Target, small ribosomal subunit protein uS17 from Campylobacter hominis: MAFKREIHGLVVKKAGDKTATILVERRVMHPRYRKFVKKFKKYLVHDEKNAVKIGDTISAVECRPLSAKKSFRLKAVLKAGVE

Starting nanobody (VHH): QVQLVETGGGLVQPGGSLRLSCTASGFTLDNSLLNWVRQAPGKGLEWLSGISGSGGDTYYADSVKGRFTISRDNAKNTLYLQMNSLQPDDTAVYFCAKVTFYPSSSGNNRKAKAYWGQGTQVTVSS

Co-folded model of the target and the binder:
Amino acid sequence: MAFKREIHGLVVKKAGDKTATILVERRVMHPRYRKFVKKFKKYLVHDEKNAVKIGDTISAVECRPLSAKKSFRLKAVLKAGVE
Amino acid sequence: QVQLVETGGGLVQPGGSLRLSCTASGFTLDNSLLNWVRQAPGKGLEWLSGISGSGGDTYYADSVKGRFTISRDNAKNTLYLQMNSLQPDDTAVYFCAKVTFYPSSSGNNRKAKAYWGQGTQVTVSS
Repeated sequence: MAFKREIHGLVVKKAGDKTATILVERRVMHPRYRKFVKKFKKYLVHDEKNAVKIGDTISAVECRPLSAKKSFRLKAVLKAGVE
Repeated sequence: QVQLVETGGGLVQPGGSLRLSCTASGFTLDNSLLNWVRQAPGKGLEWLSGISGSGGDTYYADSVKGRFTISRDNAKNTLYLQMNSLQPDDTAVYFCAKVTFYPSSSGNNRKAKAYWGQGTQVTVSS
């Protein structure tokens, strides 16, 4: 069983060859109000086959760093965007 | 019935401004990421901007930073895009979108739903 992180996000940019930027929803407990709030973070995802399009919702899994900021690779397209 | 409806499009001269609205019906806007996306004639989709449910975090494509401002009013169930300094290459159909992720019952296959409006036309022309 791999312990690799899986993240889900909306593809918001196609940066260079085989790289997509996704915006990932994170739930964070607000320490003062003791209430979950949603925050978002950008991740770079390796897309070996250039399969994703902006607007797609995807899952990505952690992998060996492919560059300084790219340590996730495409696992699946969960929902295609408008086509 | 769950709907997103964009309004506020139209014809504007270069350098002009427009404010787009996106009103949800059949559900309340939640803390999910809400987005503006556009499609110019003959082009693919271009993501423009996103905003958190609280309105505290905003995100912009480089092509629109400094000119476009996303905001939301949860009491009015409405998402906004203020567009300033419009140029002819901003001509497009503008869509709002909400994407929701659901846990899969079997673990690995997460499901997603995407709600898209029907779009509003923005034309920037003399």

The site lies mostly on the target's strands. The binder's Leu33 (CDR1), Ser52 and Tyr59 (CDR2) gather around target Phe40, with Leu33 and Tyr59 also covering target Leu23. Nearby, the binder's Asp57 pairs with target Lys39. CDR3 lies across target His8, Gly9, Leu10, Thr57 and Leu78, while framework residues Trp47 and Trp116 meet target Val12 and Val82, respectively.

All structures and outcomes here are computed, by predicting each complex and assessing its interface, and none is measured. Each mutant is made from, and compared with, the best design so far, called the reference. Numbering is sequential along each chain, not by an antibody scheme, and residues belong to the binder unless marked as the target's.

Problem: Is the predicted effect of Leu33→Trp on affinity positive, negative, or null?

Solution: Negative. Leu33 in CDR1 rests against target Leu23 and Phe40, whereas the mutant cannot be placed reliably on the target. Tryptophan is also hydrophobic, so its bulk is the likely problem.

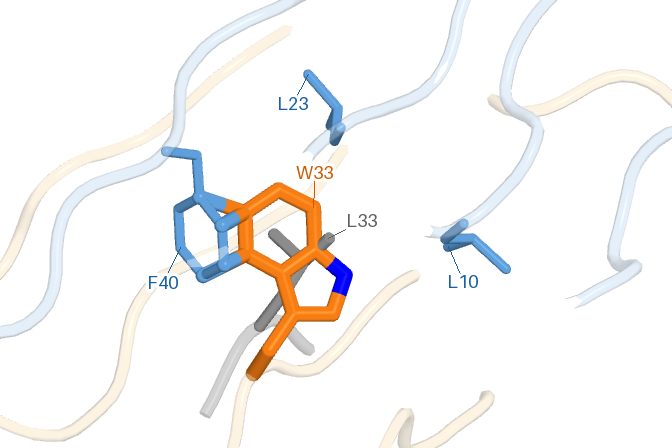
Leu33→Trp beside target Leu10, Leu23 and Phe40, with the old side chain gray, the new one orange and target residues blue. Here and below, any dashes link polar atoms that lie close in one sampled model; a bond that most other predictions lack is treated as absent in the text.

Problem: Would the Phe101→Arg mutant be predicted to bind more weakly than the reference, or more strongly?

Solution: More weakly, most likely. Phe101 in CDR3 lies against target His8, Gly9, Thr57 and Leu78. No dependable pose emerges with arginine, whose flexible, charged side chain may be a poor substitute for a flat nonpolar ring.

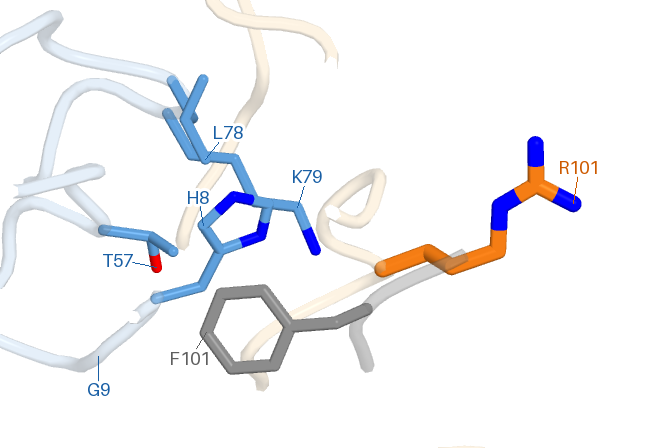
Phe101→Arg with target His8, Gly9, Thr57 and Leu78.

Problem: What is the expected effect of Ser32→Thr on binding?

Solution: Essentially none is expected. Ser32 in CDR1 has no consistent partner, and threonine, one methyl group larger, only grazes target Lys38 and Phe40. Arg110 loses its hydrogen bond to target His8 at no evident cost. Serine stays.

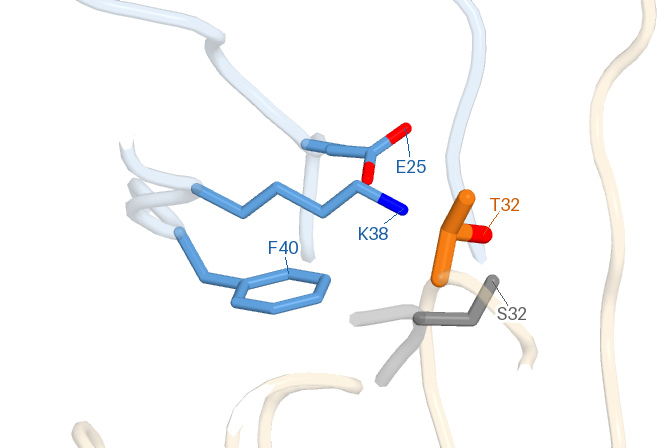
Ser32→Thr near target Glu25, Lys38 and Phe40.

Problem: Is modelled binding worse or better with Asn108→Asp?

Solution: Neither; it is about unchanged. This CDR3 position makes no lasting contact as either residue, so the new charge has no partner. The hydrogen bond from Arg110 to target His8 disappears again, and the edit is not kept.

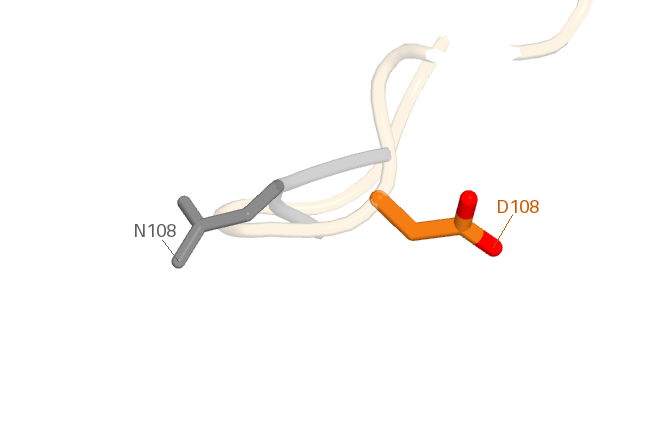
Asn108→Asp, with the old binder laid onto the new pose and no target residue close enough to draw.

Problem: State whether Asn31→Trp is predicted to be favourable or unfavourable for binding.

Solution: Neither; it looks neutral. Asn31 in CDR1 leans on target Lys38, but tryptophan finds no steady contact. Elsewhere, Phe101 trades target Thr57 for target Glu25 and Phe40, and Arg110 swaps its hydrogen bond to target His8 for a backbone one. These changes may cancel, and the reference stands.

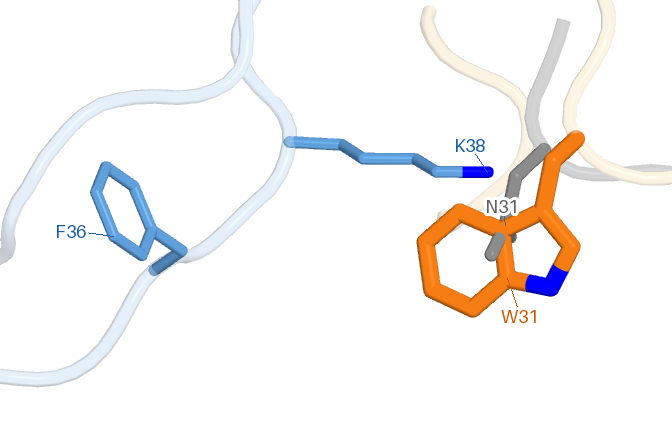
Asn31→Trp with target Phe36 and Lys38.

Problem: Is the computed effect of Asp57→Lys on affinity positive, negative, or null?

Solution: Negative. Asp57 in CDR2 forms a salt bridge with target Lys39. The mutant's placement is uncertain, but reversing the charge probably turns that attraction into repulsion.

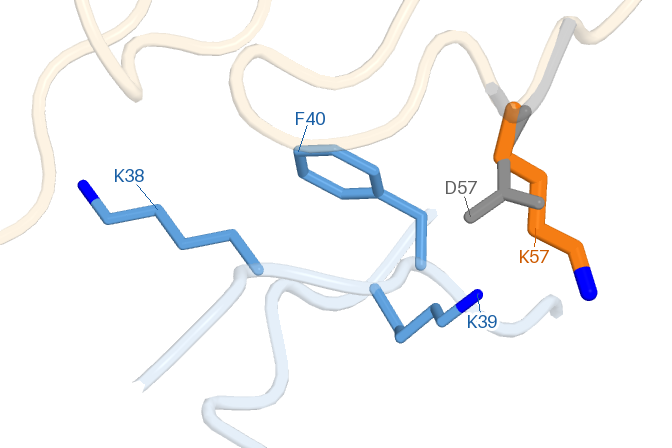
Asp57→Lys, laid onto the earlier design's pose, with target Lys38, Lys39 and Phe40.

Problem: Would the Val99→His mutant be expected to bind more weakly than the reference, or more strongly?

Solution: More weakly, most likely. Val99 in CDR3 nestles against target Leu10 and Thr57. Histidine yields no convincing complex, perhaps because a larger, polar ring fits badly where a compact hydrocarbon meets leucine.

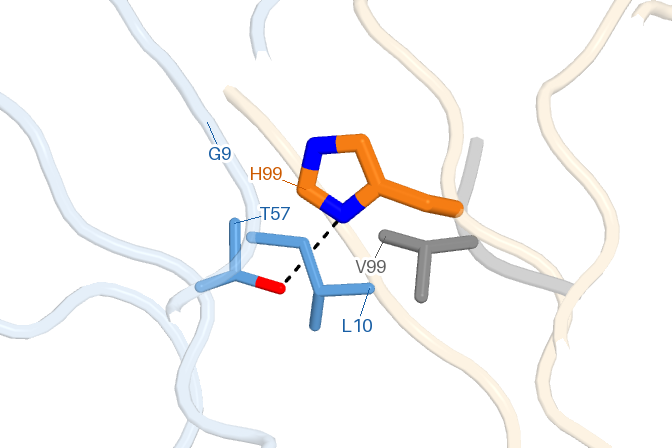
Val99→His beside target Gly9, Leu10 and Thr57.

Problem: In brief, how is Leu33→Phe/Arg110→Asn expected to affect binding?

Solution: It is expected to diminish binding. Leu33 covers target Leu23 and Phe40, while Arg110 in CDR3 lies against target His8 and hydrogen-bonds to it. The mutant has no reliable pose. Crowding at 33 or shorter reach at 110 could be responsible, and the pair does not separate them.

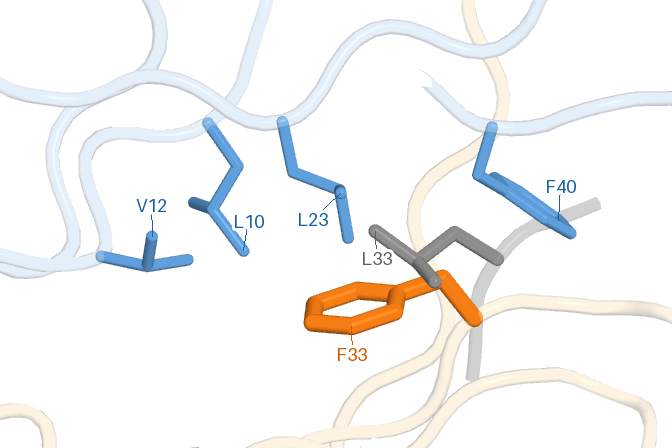
Leu33→Phe with target Leu10, Val12, Leu23 and Phe40.

Problem: Is predicted binding worse or better with Ala114→Leu?

Solution: Worse. Ala114 in CDR3 only brushes target Lys79, yet leucine leaves the binder's position in doubt. So slight a contact does not explain the loss, though there may be little room for a longer side chain.

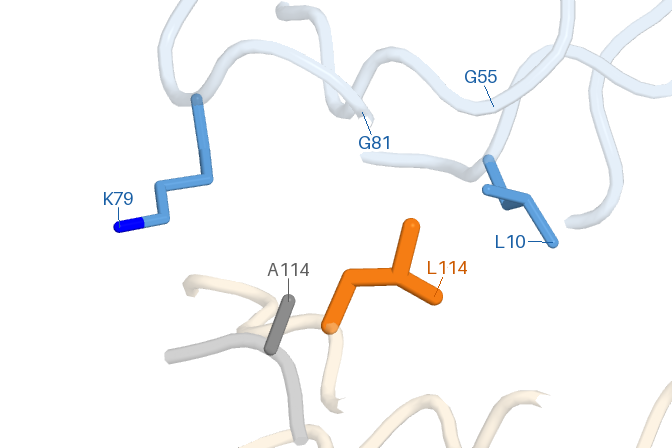
Ala114→Leu near target Leu10, Gly55, Lys79 and Gly81.

Problem: State whether Phe101→Tyr is favourable or unfavourable for modelled binding.

Solution: Unfavourable. Tyrosine adds just a hydroxyl to the ring that meets target His8, Gly9, Thr57 and Leu78, but the complex no longer settles convincingly. One possibility is that the hydroxyl would be buried without a hydrogen-bond partner.

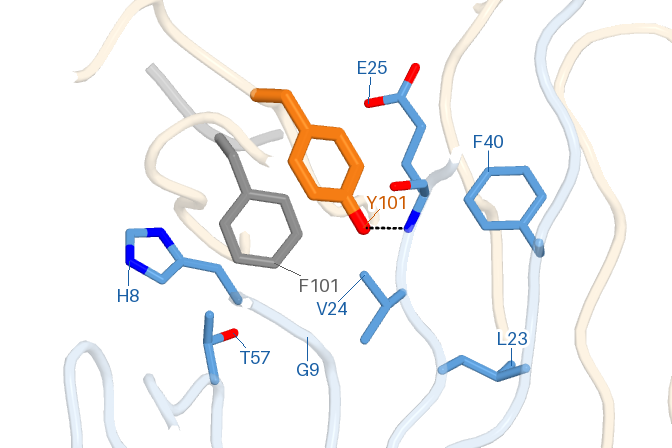
Phe101→Tyr with target His8, Gly9, Glu25, Phe40 and Thr57.

Problem: Is the predicted effect of Phe101→Trp on affinity positive, negative, or null?

Solution: Positive. The pose shifts: where phenylalanine lies on target His8, Gly9, Thr57 and Leu78, tryptophan lies on target Val24, Glu25 and Phe40 and hydrogen-bonds to the backbone of target His8. Its indole combines a broad face with a ring NH donor, a geometry that arginine and tyrosine presumably cannot match.

The rest of CDR3 adjusts. Arg110 leaves target His8 for a salt bridge with target Glu25, Asn109 reaches target Glu6, Lys111 settles on target His8, and Ala112 loses target Thr57. This mutant becomes the reference.

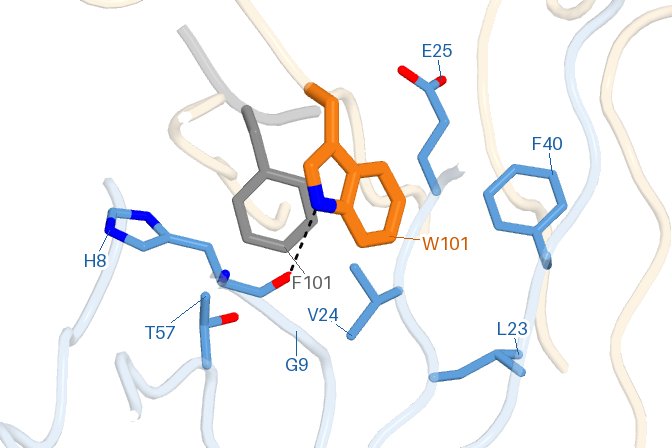
Phe101→Trp with target His8, Val24, Glu25, Phe40 and Thr57.

Problem: Would the Leu33→Arg/Asn35→Tyr mutant be predicted to bind more weakly than the reference, or more strongly?

Solution: Far more weakly, most likely. In CDR1, Leu33 sits on target Leu23 and Phe40, and Asn35 just reaches target Leu10. The mutant cannot be positioned with confidence. A charge on this hydrophobic patch and extra bulk beside it are both plausible causes.

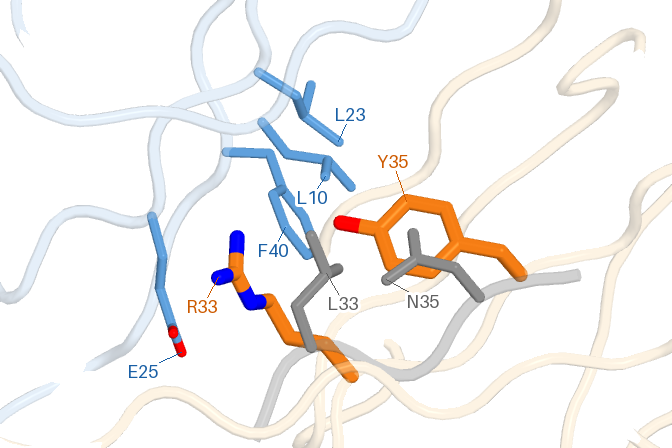
Leu33→Arg/Asn35→Tyr with target Leu10, Leu23, Glu25 and Phe40.

Problem: What effect on binding is expected from Lys113→Leu?

Solution: Diminished binding is expected. Lys113 in CDR3 has no regular target contact, and leucine merely skims target Lys79. The contacts do not account for this result.

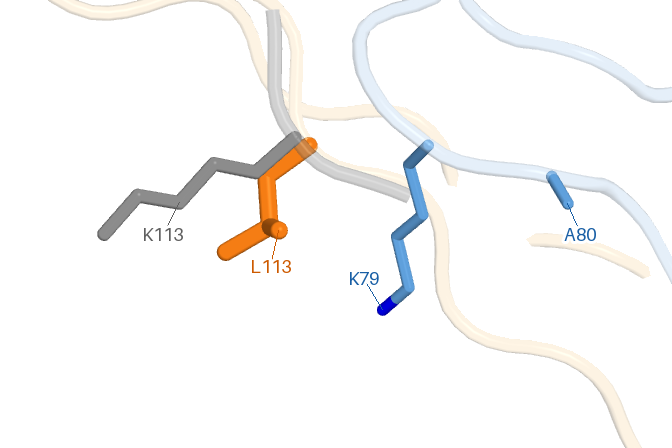
Lys113→Leu near target Lys79 and Ala80.

Problem: Is computed binding worse or better with Lys111→Asn?

Solution: Worse. Lys111 in CDR3 rests on target His8, and the asparagine mutant has no trustworthy pose. Losing that contact may matter here, or asparagine itself may suit the loop poorly.

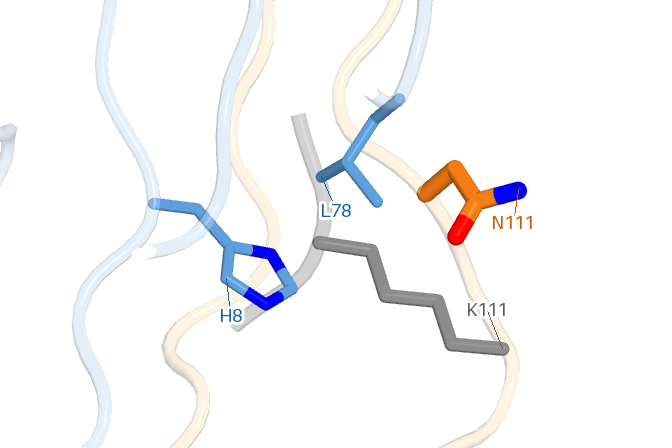
Lys111→Asn with target His8 and Leu78.

Problem: State whether Asn109→Phe/Lys111→Ser is predicted to be favourable or unfavourable for binding.

Solution: Favourable. In CDR3, Phe109 keeps asparagine's contact with target Glu6 and extends to target His8, while the short Ser111 retains only a trace of lysine's contact with that histidine. An aromatic ring plausibly covers it well, although this pair alone cannot assign the credit. Both edits enter the reference.

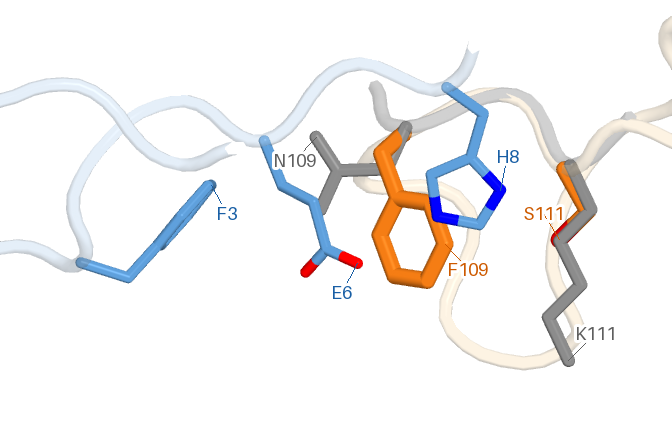
Asn109→Phe/Lys111→Ser with target Phe3, Glu6 and His8.

Problem: Is the modelled effect of Ser111→Lys on affinity positive, negative, or null?

Solution: Null, or nearly so. Lysine restores fuller contact with target His8 to no clear benefit, which points to Phe109 as the source of the preceding gain. With Phe109 present, a long side chain at 111 seems dispensable. The reference keeps Ser111.

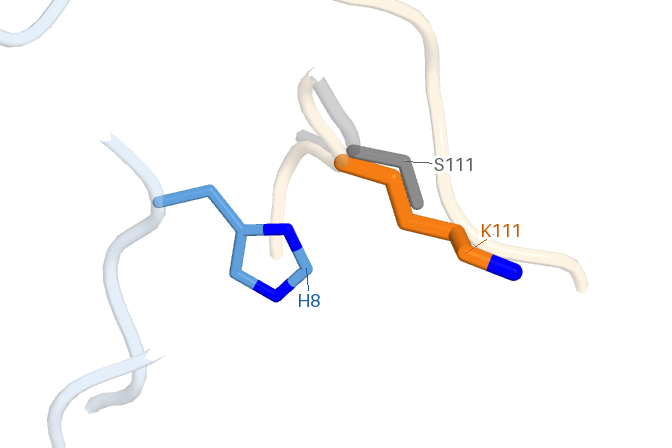
Ser111→Lys beside target His8.

Problem: Would the Trp101→Phe/Phe109→Tyr mutant be expected to bind more weakly than the reference, or more strongly?

Solution: More weakly, most likely. Phe101 still meets target Val24, Glu25 and Phe40, but exchanges target His8 for target Gly9 and cannot donate tryptophan's hydrogen bond. Tyr109 keeps the contacts with target Glu6 and His8. The missing bond is a reasonable suspect, though the new hydroxyl at 109 may contribute.

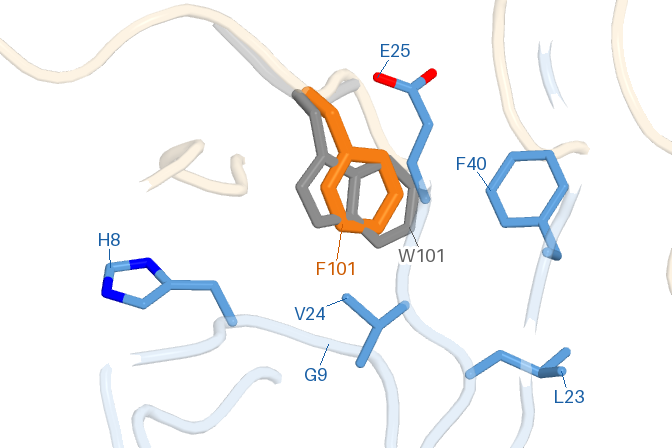
Trp101→Phe with target His8, Gly9, Val24, Glu25 and Phe40.

Problem: Briefly, what is the expected effect of Ser32→Gly on binding?

Solution: It is expected to enhance binding. Ser32 now grazes target Phe40, and glycine lightly touches both that residue and target Glu25. Elsewhere, Leu45 loses target Ile54, Ala114 loses a backbone hydrogen bond to target Lys79, and Arg110 comes near the like charge of target Lys38. These contacts do not explain the gain. Glycine may give CDR1 a backbone freedom that serine and threonine lack. The edit is carried forward.

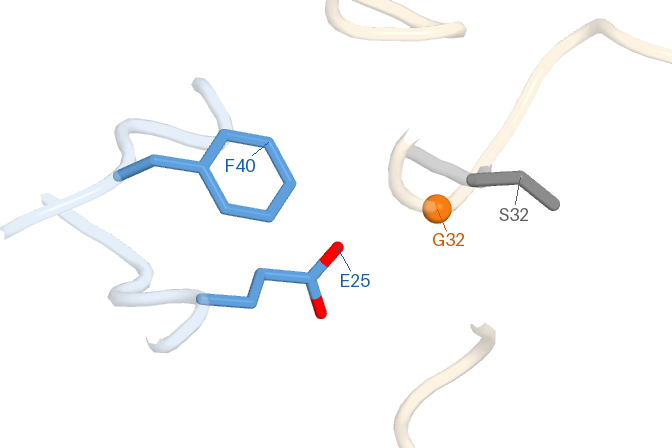
Ser32→Gly near target Glu25 and Phe40.

Problem: Is predicted binding worse or better with Asp57→Trp/Trp101→Met?

Solution: Far worse. Trp57 lies against target Lys39 but cannot form aspartate's salt bridge. Met101 contacts target His8, Gly9 and Thr57, giving up the indole's hydrogen bond and its hold on target Val24, Glu25 and Phe40. In the shifted pose, Tyr59 gains a hydrogen bond to the backbone of target Phe40, but Asn35, Leu45 and Phe95 lose target Leu10, Gly81 and Val82, respectively. Each edit removes a polar anchor, so both may share the blame, and neither is kept.

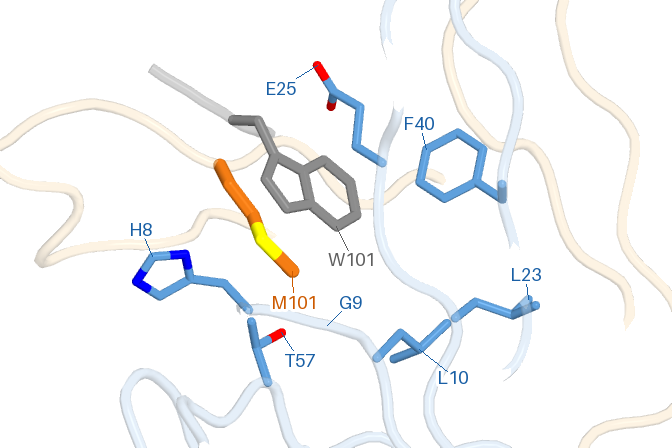
Trp101→Met with target His8, Gly9, Glu25, Phe40 and Thr57.

The best design overall carries Ser32→Gly/Phe101→Trp/Asn109→Phe/Lys111→Ser. It ranks far above the start in predicted binding, and its interface is modelled with moderate confidence.

Final sequence: QVQLVETGGGLVQPGGSLRLSCTASGFTLDNGLLNWVRQAPGKGLEWLSGISGSGGDTYYADSVKGRFTISRDNAKNTLYLQMNSLQPDDTAVYFCAKVTWYPSSSGNFRSAKAYWGQGTQVTVSS

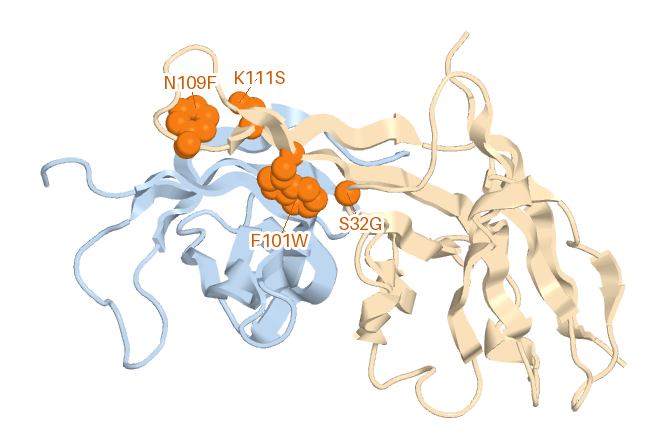
The whole final complex, with the target pale blue, the binder pale orange and the side chains that differ from the start as orange spheres.

Against this target, the predictions favour two aromatic residues in CDR3. Tryptophan at 101 covers target Val24, Glu25 and Phe40 while hydrogen-bonding to the backbone of target His8, and phenylalanine at 109 spans target Glu6 and His8. They favour modest aliphatic side chains on the hydrophobic patch, with Leu33 on target Leu23 and Phe40 and Val99 on target Leu10, along with glycine at 32. Asp57 complements target Lys39, and Arg110 pairs with target Glu25, though no edit tests that pair alone. Framework residues Leu45, Trp47, Phe95 and Trp116, never varied, add nonpolar contacts around target Val12, Gly81 and Val82.

The predictions tolerate tryptophan at 31, aspartate at 108 and, alongside Phe109, either serine or lysine at 111. They argue against large rings at 33, histidine at 99, a positive charge at 57, asparagine at 111, leucine at 113 or 114, and giving up the indole at 101.